# Designing an antibody against a glutaredoxin domain

How can an antibody grip a surface that mixes flexible, charged lysines with greasy side chains and polar loops? Covering the greasy parts is favorable, but any polar group buried along the way needs a partner to replace the water it loses. This is the problem posed by our target, a glutaredoxin domain-containing protein from Heyndrickxia oleronia.

Target sequence: MKITVYSSDTCPHCVSLKKWLKNNQIDYIEKNVKKAKFAEELQNKGIKVIPYMTIEDENTKEVDSFVGFNPKILAERLL

Starting antibody Fv: VH: QVQLQESGPGLVAPSQSLSITCTVSGFTLDDSEINWVRQPPGKGLEWLGMIWGEDFTSYNSALKSRLSISKDNSKSQVFLKMNSLHTDDTARYYCARTENSALLYWGQGTTLTVSS VL: DIVLTQSPASLSASVGETVTITCRASGNAYNILAWYQQKQGKSPQLLVYSDGSLADGVPSRFSGSGSGTQYSLKINSLQPEDFGSYYCQHHSFLSATFGGGTKLEIK

Folding the sequences together gives this model.
Amino acid sequence: MKITVYSSDTCPHCVSLKKWLKNNQIDYIEKNVKKAKFAEELQNKGIKVIPYMTIEDENTKEVDSFVGFNPKILAERLL
Amino acid sequence: QVQLQESGPGLVAPSQSLSITCTVSGFTLDDSEINWVRQPPGKGLEWLGMIWGEDFTSYNSALKSRLSISKDNSKSQVFLKMNSLHTDDTARYYCARTENSALLYWGQGTTLTVSS
Amino acid sequence: DIVLTQSPASLSASVGETVTITCRASGNAYNILAWYQQKQGKSPQLLVYSDGSLADGVPSRFSGSGSGTQYSLKINSLQPEDFGSYYCQHHSFLSATFGGGTKLEIK
Repeated sequence: MKITVYSSDTCPHCVSLKKWLKNNQIDYIEKNVKKAKFAEELQNKGIKVIPYMTIEDENTKEVDSFVGFNPKILAERLL
Repeated sequence: QVQLQESGPGLVAPSQSLSITCTVSGFTLDDSEINWVRQPPGKGLEWLGMIWGEDFTSYNSALKSRLSISKDNSKSQVFLKMNSLHTDDTARYYCARTENSALLYWGQGTTLTVSS
Repeated sequence: DIVLTQSPASLSASVGETVTITCRASGNAYNILAWYQQKQGKSPQLLVYSDGSLADGVPSRFSGSGSGTQYSLKINSLQPEDFGSYYCQHHSFLSATFGGGTKLEIK
């Protein structure tokens, strides 16, 4: 399972999501949108809001995506 | 200690270009998101664009063809340039810094009048 | 692009009344919507962050709520200093769109 989080340090929901993931010992790759390439990745996907999280099944390559921070939905999916 | 101050030409003729400077202090511009917002007399706030990170910019789609935002981190300055001015561009122009996904710190604004 | 429609555009109320200003988004704003107050001749001032917390110095009679496409600012027990204009704003990493504003006037 490969988890990626697009975020920034000045986004409160991003901070909450990253803290929730850390507290639940869930590893993730952060793509900070201060870097233009990551902001452009979201723009090309039509995603306008952060945090944006993806969960890729490494076997099937299926991708689930989540916008914002909803700990109940994330707990059902990841715990 | 966080301060932003706008400076501009005050009066500009139609069809000319505007350049407004936002000078900041009390924080590092490198890591900041700076927004430009304008307000025509007696009207509401209109977001113009923002700059953050490695000079990533985004603009109000209705004005995008006429706007350019840039910065000089070493001078603690952000620049708004607008081409092909109309009298409708008469407004007070603000720069503001994002904090926690909101515009917490505002400059006092500078008035631009577009008139013959 | 998300469009924010504030209502009412203007509102008259008396000191001590409770008022509610609404902000409707054209699409899901993902609970990222802040509120600002602007007094005549002054720069806007942040009132309420998206998480519902108040900016420093903002009295507890102000509160923000909402989700999805519908958001509200509530002002309990109006004081003389609360009269002015109010704006909602949706912030994304691509834009910081404002609502059209609500002018709150003394009755």

All structures and binding effects here are computed, not measured. Antibody residues are labelled VH or VL and numbered sequentially along each chain; all other residues are the target's. The starting design, our first lead, has no reliably modelled pose.

## Round 1: VL Phe93→Val

Is this variant a stronger or weaker binder than the current lead?

Prediction: Weaker. The replacement trades an aromatic ring in CDR-L3 for a small branched side chain. Neither design docks convincingly, so contacts cannot explain the loss. VL Phe93 stays.

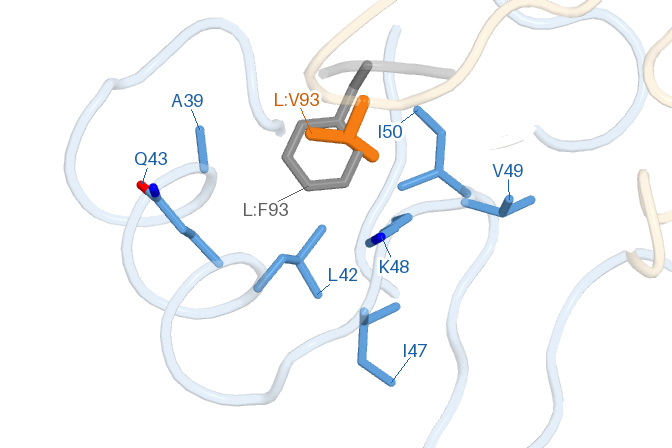
VL Phe93→Val near target Ala39, Leu42 and Ile50, with the old side chain gray, the new one orange and the target blue. The close-ups each come from a single predicted structure, whose polar contacts are dashed; the discussion ignores those that don't recur across predictions.

## Round 2: VH Glu54→Arg

True or false: this replacement makes the antibody a weaker binder.

Prediction: True, it becomes weaker. Reversing a CDR-H2 charge might be unwelcome at a lysine-rich site, but both poses are too uncertain to tell. The lead is unchanged.

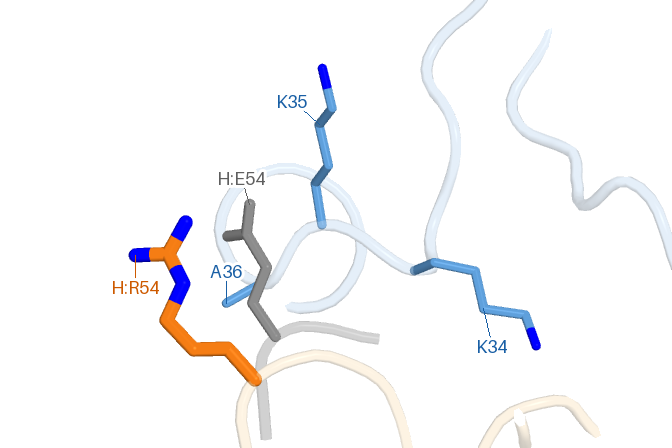
VH Glu54→Arg with target Lys34, Lys35 and Ala36.

## Round 3: VH Asp55→Gly / VH Asn100→His

Would this variant be preferred over the current lead for engaging the target?

Prediction: Yes, it binds far better. A credible pose emerges, with VH His100 in CDR-H3 hydrogen bonding to Thr10, backbone to backbone. VH Gly55 makes no lasting contact, though glycine could let CDR-H2 bend differently. Either replacement may be responsible, and both are carried forward.

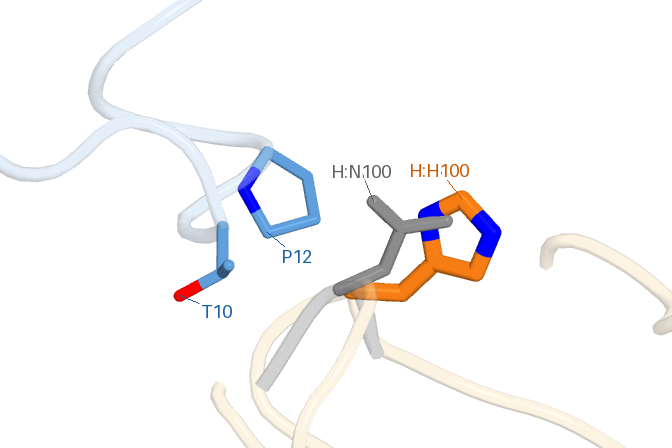
VH Asn100→His with target Thr10 and Pro12.

## Round 4: VH Trp52→Leu / VH Phe56→Tyr / VH Thr98→Leu

Is this variant going to bind the target worse?

Prediction: No, better. In CDR-H2, VH Phe56 rested on Ala39 and Gln43. Tyrosine keeps the ring and adds a hydroxyl, now also covering Ala36 and Glu40 and hydrogen bonding to Gln43. VH Leu52 gives up tryptophan's bond to the Val33 backbone, while VH Leu98 grazes Thr10 as threonine did.

Nearby, the VH Asp31 backbone bonds to Lys34 and VH Glu54 settles against Lys35. The tyrosine is a plausible contributor, but the credit belongs to the trio, which becomes the lead.

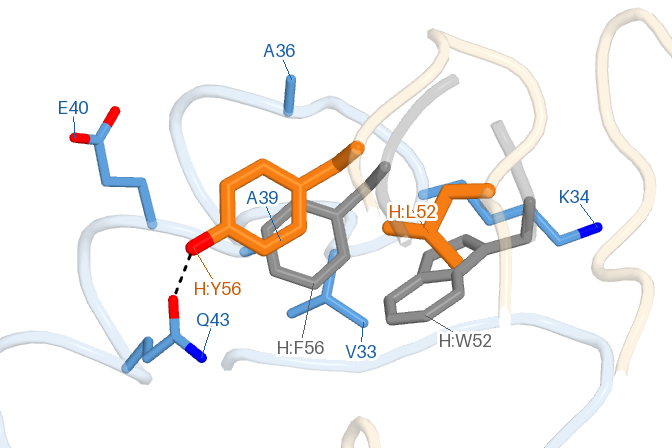
VH Phe56→Tyr and VH Trp52→Leu with target Val33, Ala36, Ala39, Glu40 and Gln43.

## Round 5: VH Asp31→Thr / VH Ser101→Arg

Rank this variant against the current lead: which binds more strongly?

Prediction: The lead, by a wide margin. The original residues make backbone hydrogen bonds from CDR-H1 to Lys34 and from CDR-H3 to Thr10. With both replaced, no dependable pose remains. Arginine may crowd the Thr10 loop, but the effects cannot be separated, and the pair is dropped.

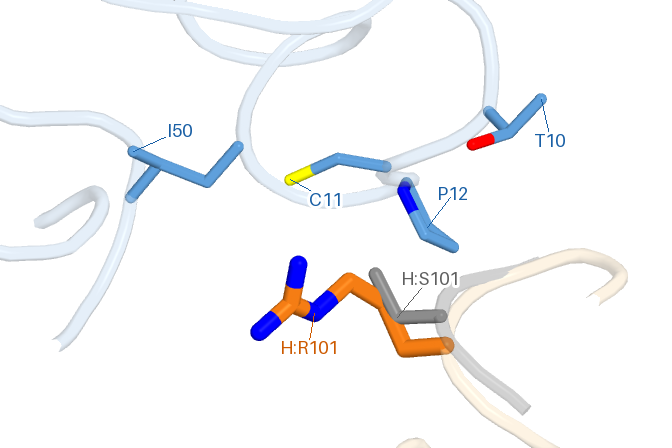
VH Ser101→Arg with target Thr10, Cys11, Pro12 and Ile50.

## Round 6: VH Asp31→Val

Does this replacement alone give a stronger or weaker binder than the current lead?

Prediction: Much weaker. The backbone bond to Lys34 disappears, as do the VH Tyr56 bond to Gln43 and the packing of VL Tyr49 and VL Ser50 on Pro12. Valine, like threonine, branches close to the backbone and may distort CDR-H1. Aspartate stays.

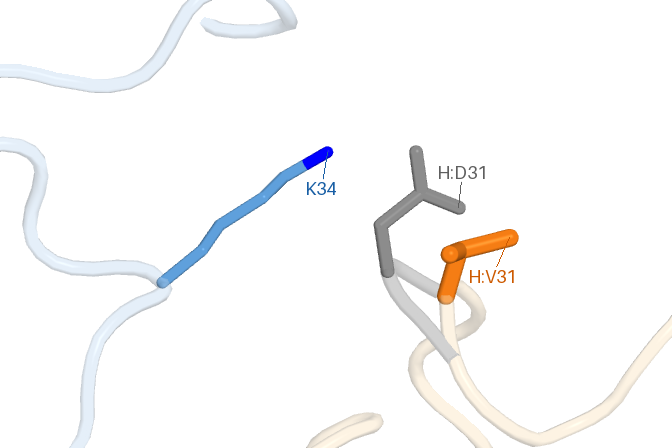
VH Asp31→Val with target Lys34.

## Round 7: VH Ser58→Gly / VH Ser101→Gln / VL Ile32→Thr

True or false: these replacements weaken binding.

Prediction: True. VH Gln101 preserves the backbone bond to Thr10, but VH Gly58 loses a light touch on Gln43, and VL Thr32 in CDR-L1 no longer brushes Val49 and Ile50. VH Glu33 gains a bond to Thr10, while VH Asp31 loses its bond to Lys34 and packing on Ala36 and Pro12 thins. Small losses may add up; the lead stands.

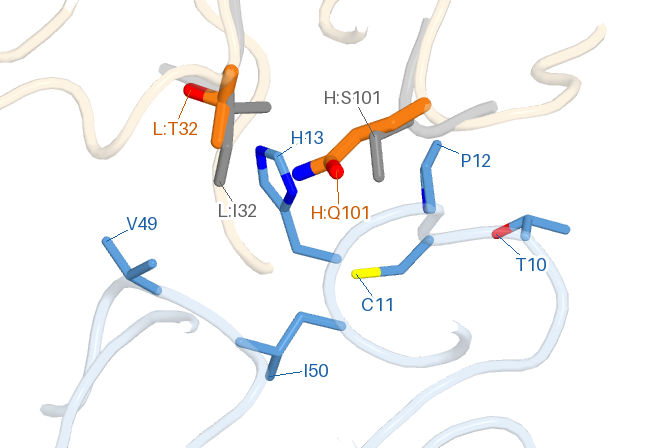
VH Ser101→Gln and VL Ile32→Thr with target Thr10, His13, Val49 and Ile50.

## Round 8: VH Asp31→Lys

Would this variant be preferred over the current lead?

Prediction: No, the lead binds better. Lysine keeps the backbone bond to Lys34 that valine lost, consistent with its lack of branching near the backbone. However, it brings a positive charge toward a target lysine, which may explain why aspartate still wins.

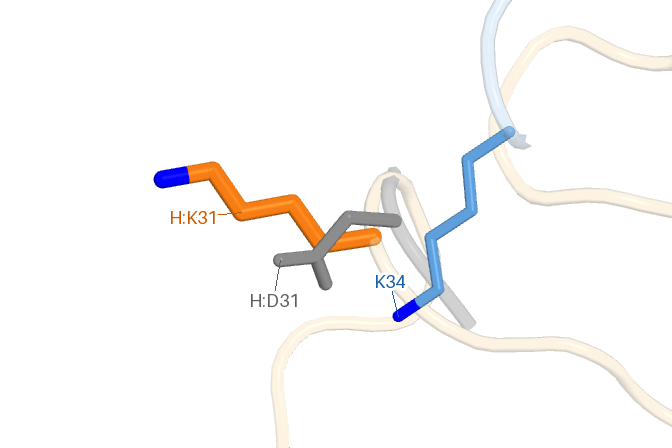
VH Asp31→Lys with target Lys34.

## Round 9: VL Asn31→Glu / VL Phe93→Glu

Is this variant going to bind the target worse?

Prediction: Yes, far worse. In the lead, the VL Asn31 backbone bonds to His13, while VL Phe93 nestles among Val33, Ala39, Leu42, Lys48 and Ile50 and bonds to Lys48, backbone to backbone. The variant has no trustworthy pose. Burying a carboxylate in that greasy pocket is probably costly, though either glutamate could contribute. Neither is kept.

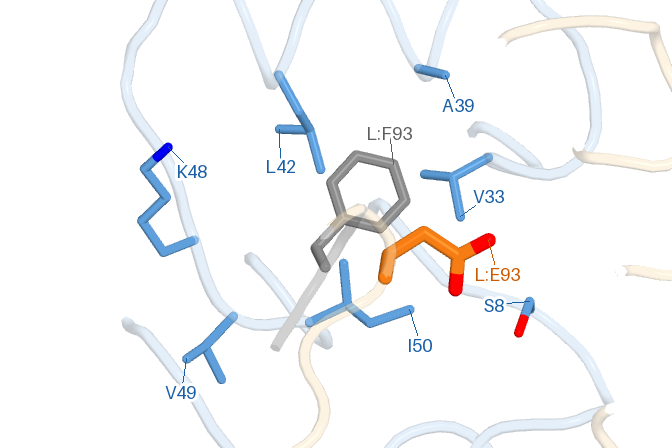
VL Phe93→Glu laid onto the earlier design's pose, with target Val33, Ala39, Leu42, Lys48 and Ile50.

## Round 10: VL Phe93→Lys

Which binds more strongly, this variant or the current lead?

Prediction: The lead, by far. This single replacement is enough to leave the pose unresolved. Together with the valine and glutamate results, it suggests that the pocket needs a large, uncharged occupant. Phenylalanine remains.

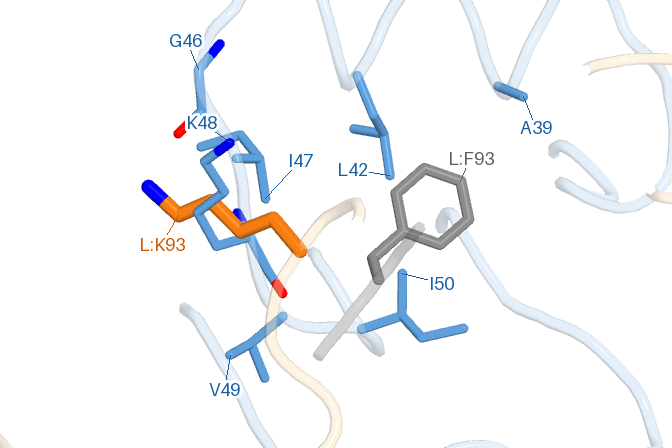
VL Phe93→Lys laid onto the earlier design's pose, with target Ala39, Leu42, Lys48 and Ile50.

## Round 11: VH Ser58→Asp / VL Tyr30→Asn / VL Ser92→Pro

Is this variant stronger or weaker than the current lead?

Prediction: Much weaker. VL Tyr30 lay against Val49 and Val67, which the smaller, polar asparagine only skims. VH Asp58 grazes Gln43 as serine did. VL Pro92 adds packing on Lys48 and Val49, and other contacts shift, with the VH Asp31 bond to Lys34 lost. Uncovering the valines may be part of the cost. All three are discarded.

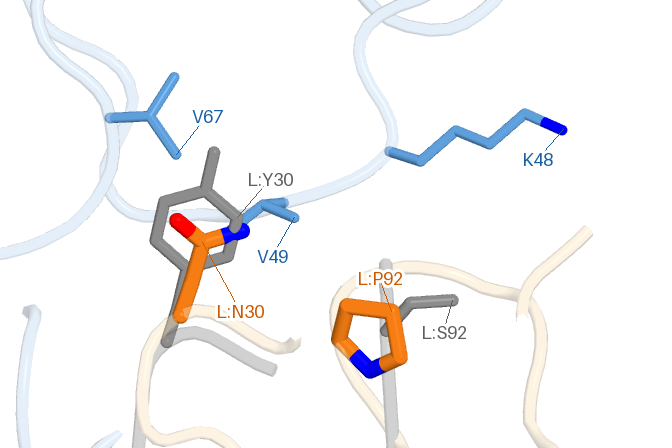
VL Tyr30→Asn and VL Ser92→Pro with target Lys48, Val49 and Val67.

## Round 12: VH Asp30→Thr / VH Tyr56→Val

True or false: this pair makes a weaker binder.

Prediction: True. VH position 30 has no persistent contact either way. VH Val56 still meets Ala36 and Glu40, but loses tyrosine's hold on Ala39 and Gln43. The VH Thr57 backbone picks up Gln43, while the VH Asp31 bond to Lys34 and some Pro12 packing vanish. Valine seems too short to span this helix face, and the lead is retained.

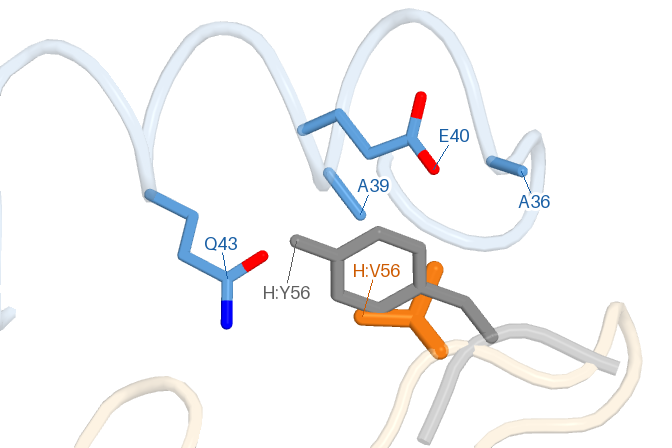
VH Tyr56→Val with target Ala36, Ala39, Glu40 and Gln43.

## Round 13: VL His91→Gln

Would this variant be preferred over the current lead?

Prediction: Yes, it binds better. Neither side chain at this CDR-L3 position steadily touches the target. Yet VH Glu33 now hydrogen bonds to Thr10 and packs against Lys34, forming a salt bridge with it. The effect appears indirect, perhaps through how the loops of the two chains fit together. This variant becomes the lead.

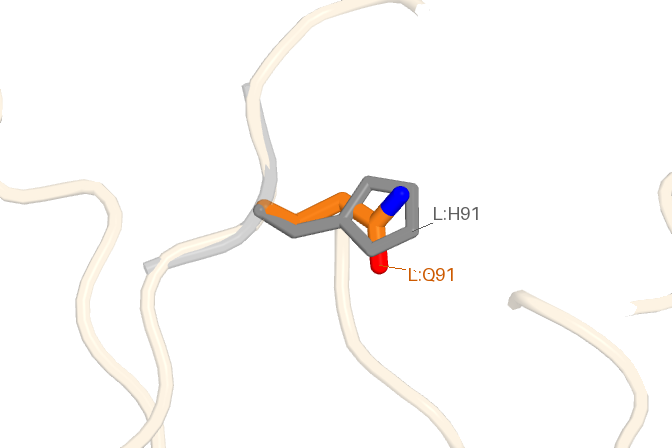
VL His91→Gln, with no target residue close enough to be drawn.

## Round 14: VL Ser50→Thr / VL Ser92→Glu

Is this variant going to bind the target worse?

Prediction: No, better. In CDR-L2, threonine carries an extra methyl group and extends serine's packing on Pro12 to His13. VL Glu92 lies against Lys48, which serine scarcely reached. Their opposite charges may help, although no salt bridge between them is modelled. Both replacements join the lead, their separate contributions unknown.

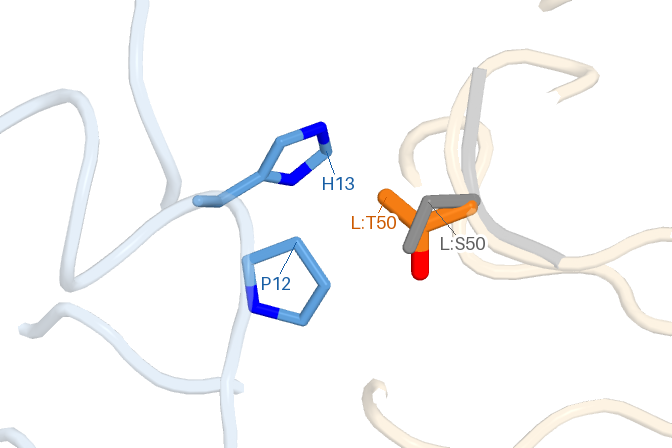
VL Ser50→Thr with target Pro12 and His13.

## Round 15: VH Leu98→His / VH Glu99→Pro / VL Phe93→Met

Rank this variant against the current lead: which binds more strongly?

Prediction: The lead, by a large margin. VL Met93 preserves phenylalanine's pocket contacts. In CDR-H3, however, VH His98 loses leucine's packing on Thr10, and VH Pro99 no longer brushes Asp9. VL gains contacts at Pro12 and His13, but VH Asp31 and VH Glu33 lose interactions with Lys34 and Thr10. A reshaped CDR-H3 is a likely cause, though methionine is not cleared. None is adopted.

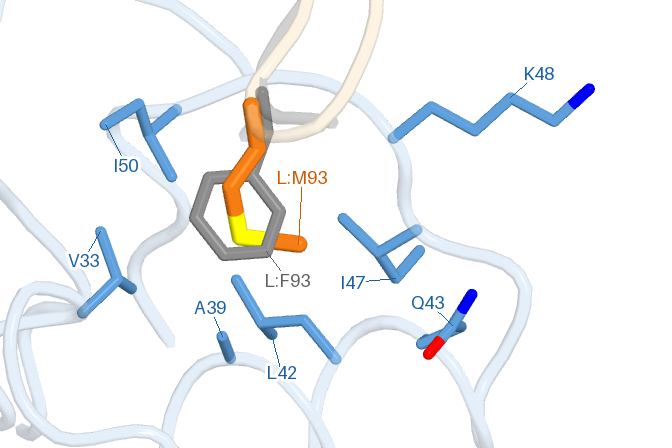
VL Phe93→Met with target Val33, Ala39, Leu42 and Ile50.

## Round 16: VH Ser101→Thr / VL Ile32→Tyr

Is this variant a stronger or weaker binder than the current lead?

Prediction: Much weaker. VL Tyr32 packs on His13 and Val49 and bonds to the Ile50 backbone, where isoleucine made only glancing contact. But VH Thr101 leans on Cys11 in place of serine's backbone bond to Thr10, and VH Asp31 and VH Glu33 again lose interactions with Lys34 and Thr10. Added bulk may displace VH, so the pair is set aside.

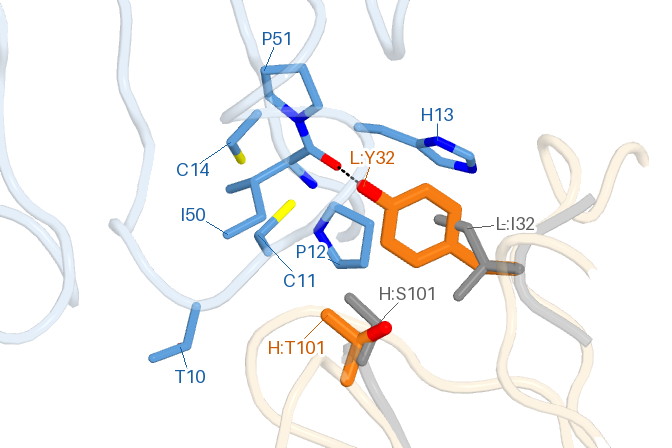
VL Ile32→Tyr and VH Ser101→Thr with target Thr10, Cys11, His13, Val49 and Ile50.

## The resulting design

The best design overall is the round 14 variant, which also carries the replacements from rounds 3, 4 and 13. It has a confidently modelled interface and is predicted to bind far better than the start.

Final sequence: VH: QVQLQESGPGLVAPSQSLSITCTVSGFTLDDSEINWVRQPPGKGLEWLGMILGEGYTSYNSALKSRLSISKDNSKSQVFLKMNSLHTDDTARYYCARLEHSALLYWGQGTTLTVSS VL: DIVLTQSPASLSASVGETVTITCRASGNAYNILAWYQQKQGKSPQLLVYTDGSLADGVPSRFSGSGSGTQYSLKINSLQPEDFGSYYCQHQEFLSATFGGGTKLEIK

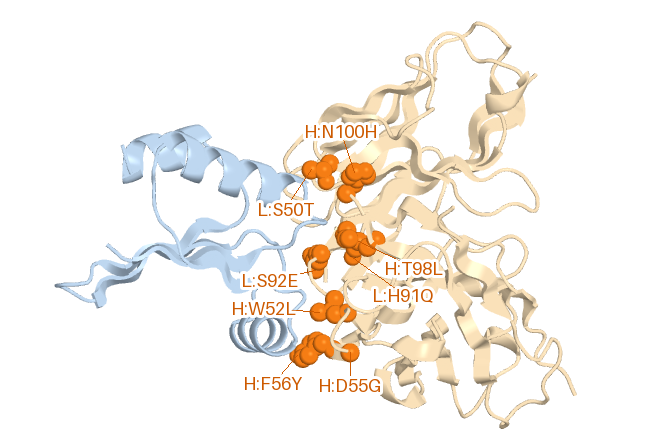
The whole final complex, with the target pale blue, the antibody pale orange and side chains that differ from the start as orange spheres.

## What this target wants

The predictions favor a large hydrophobic side chain, VL Phe93, in the pocket formed by Val33, Ala39, Leu42 and Ile50. They also favor broad aromatic cover on either side: VH Tyr56 along the helix from Ala36 to Gln43, and VL Tyr30 over Val49 and Val67.

Acidic residues suit the lysines, with VH Asp31 and VH Glu33 at Lys34, VH Glu54 at Lys35, and VL Glu92 and the framework's VL Asp1 at Lys48. Thr10 is held by the backbones of VH His100 and VH Ser101, with help from VH Glu33 and VH Leu98. VL Tyr49, Thr50 and Asp51 cover Pro12 and His13, and VL Gln91 appears to help indirectly.

The models argue against a charged or small residue at VL 93, and against valine or lysine at VH 31. More tentatively, since these changes came in groups, they disfavor shrinking the tyrosines at VH 56 and VL 30 or enlarging VH Ser101. A new contact appears to be a poor trade when it loosens the hold on Thr10 and Lys34.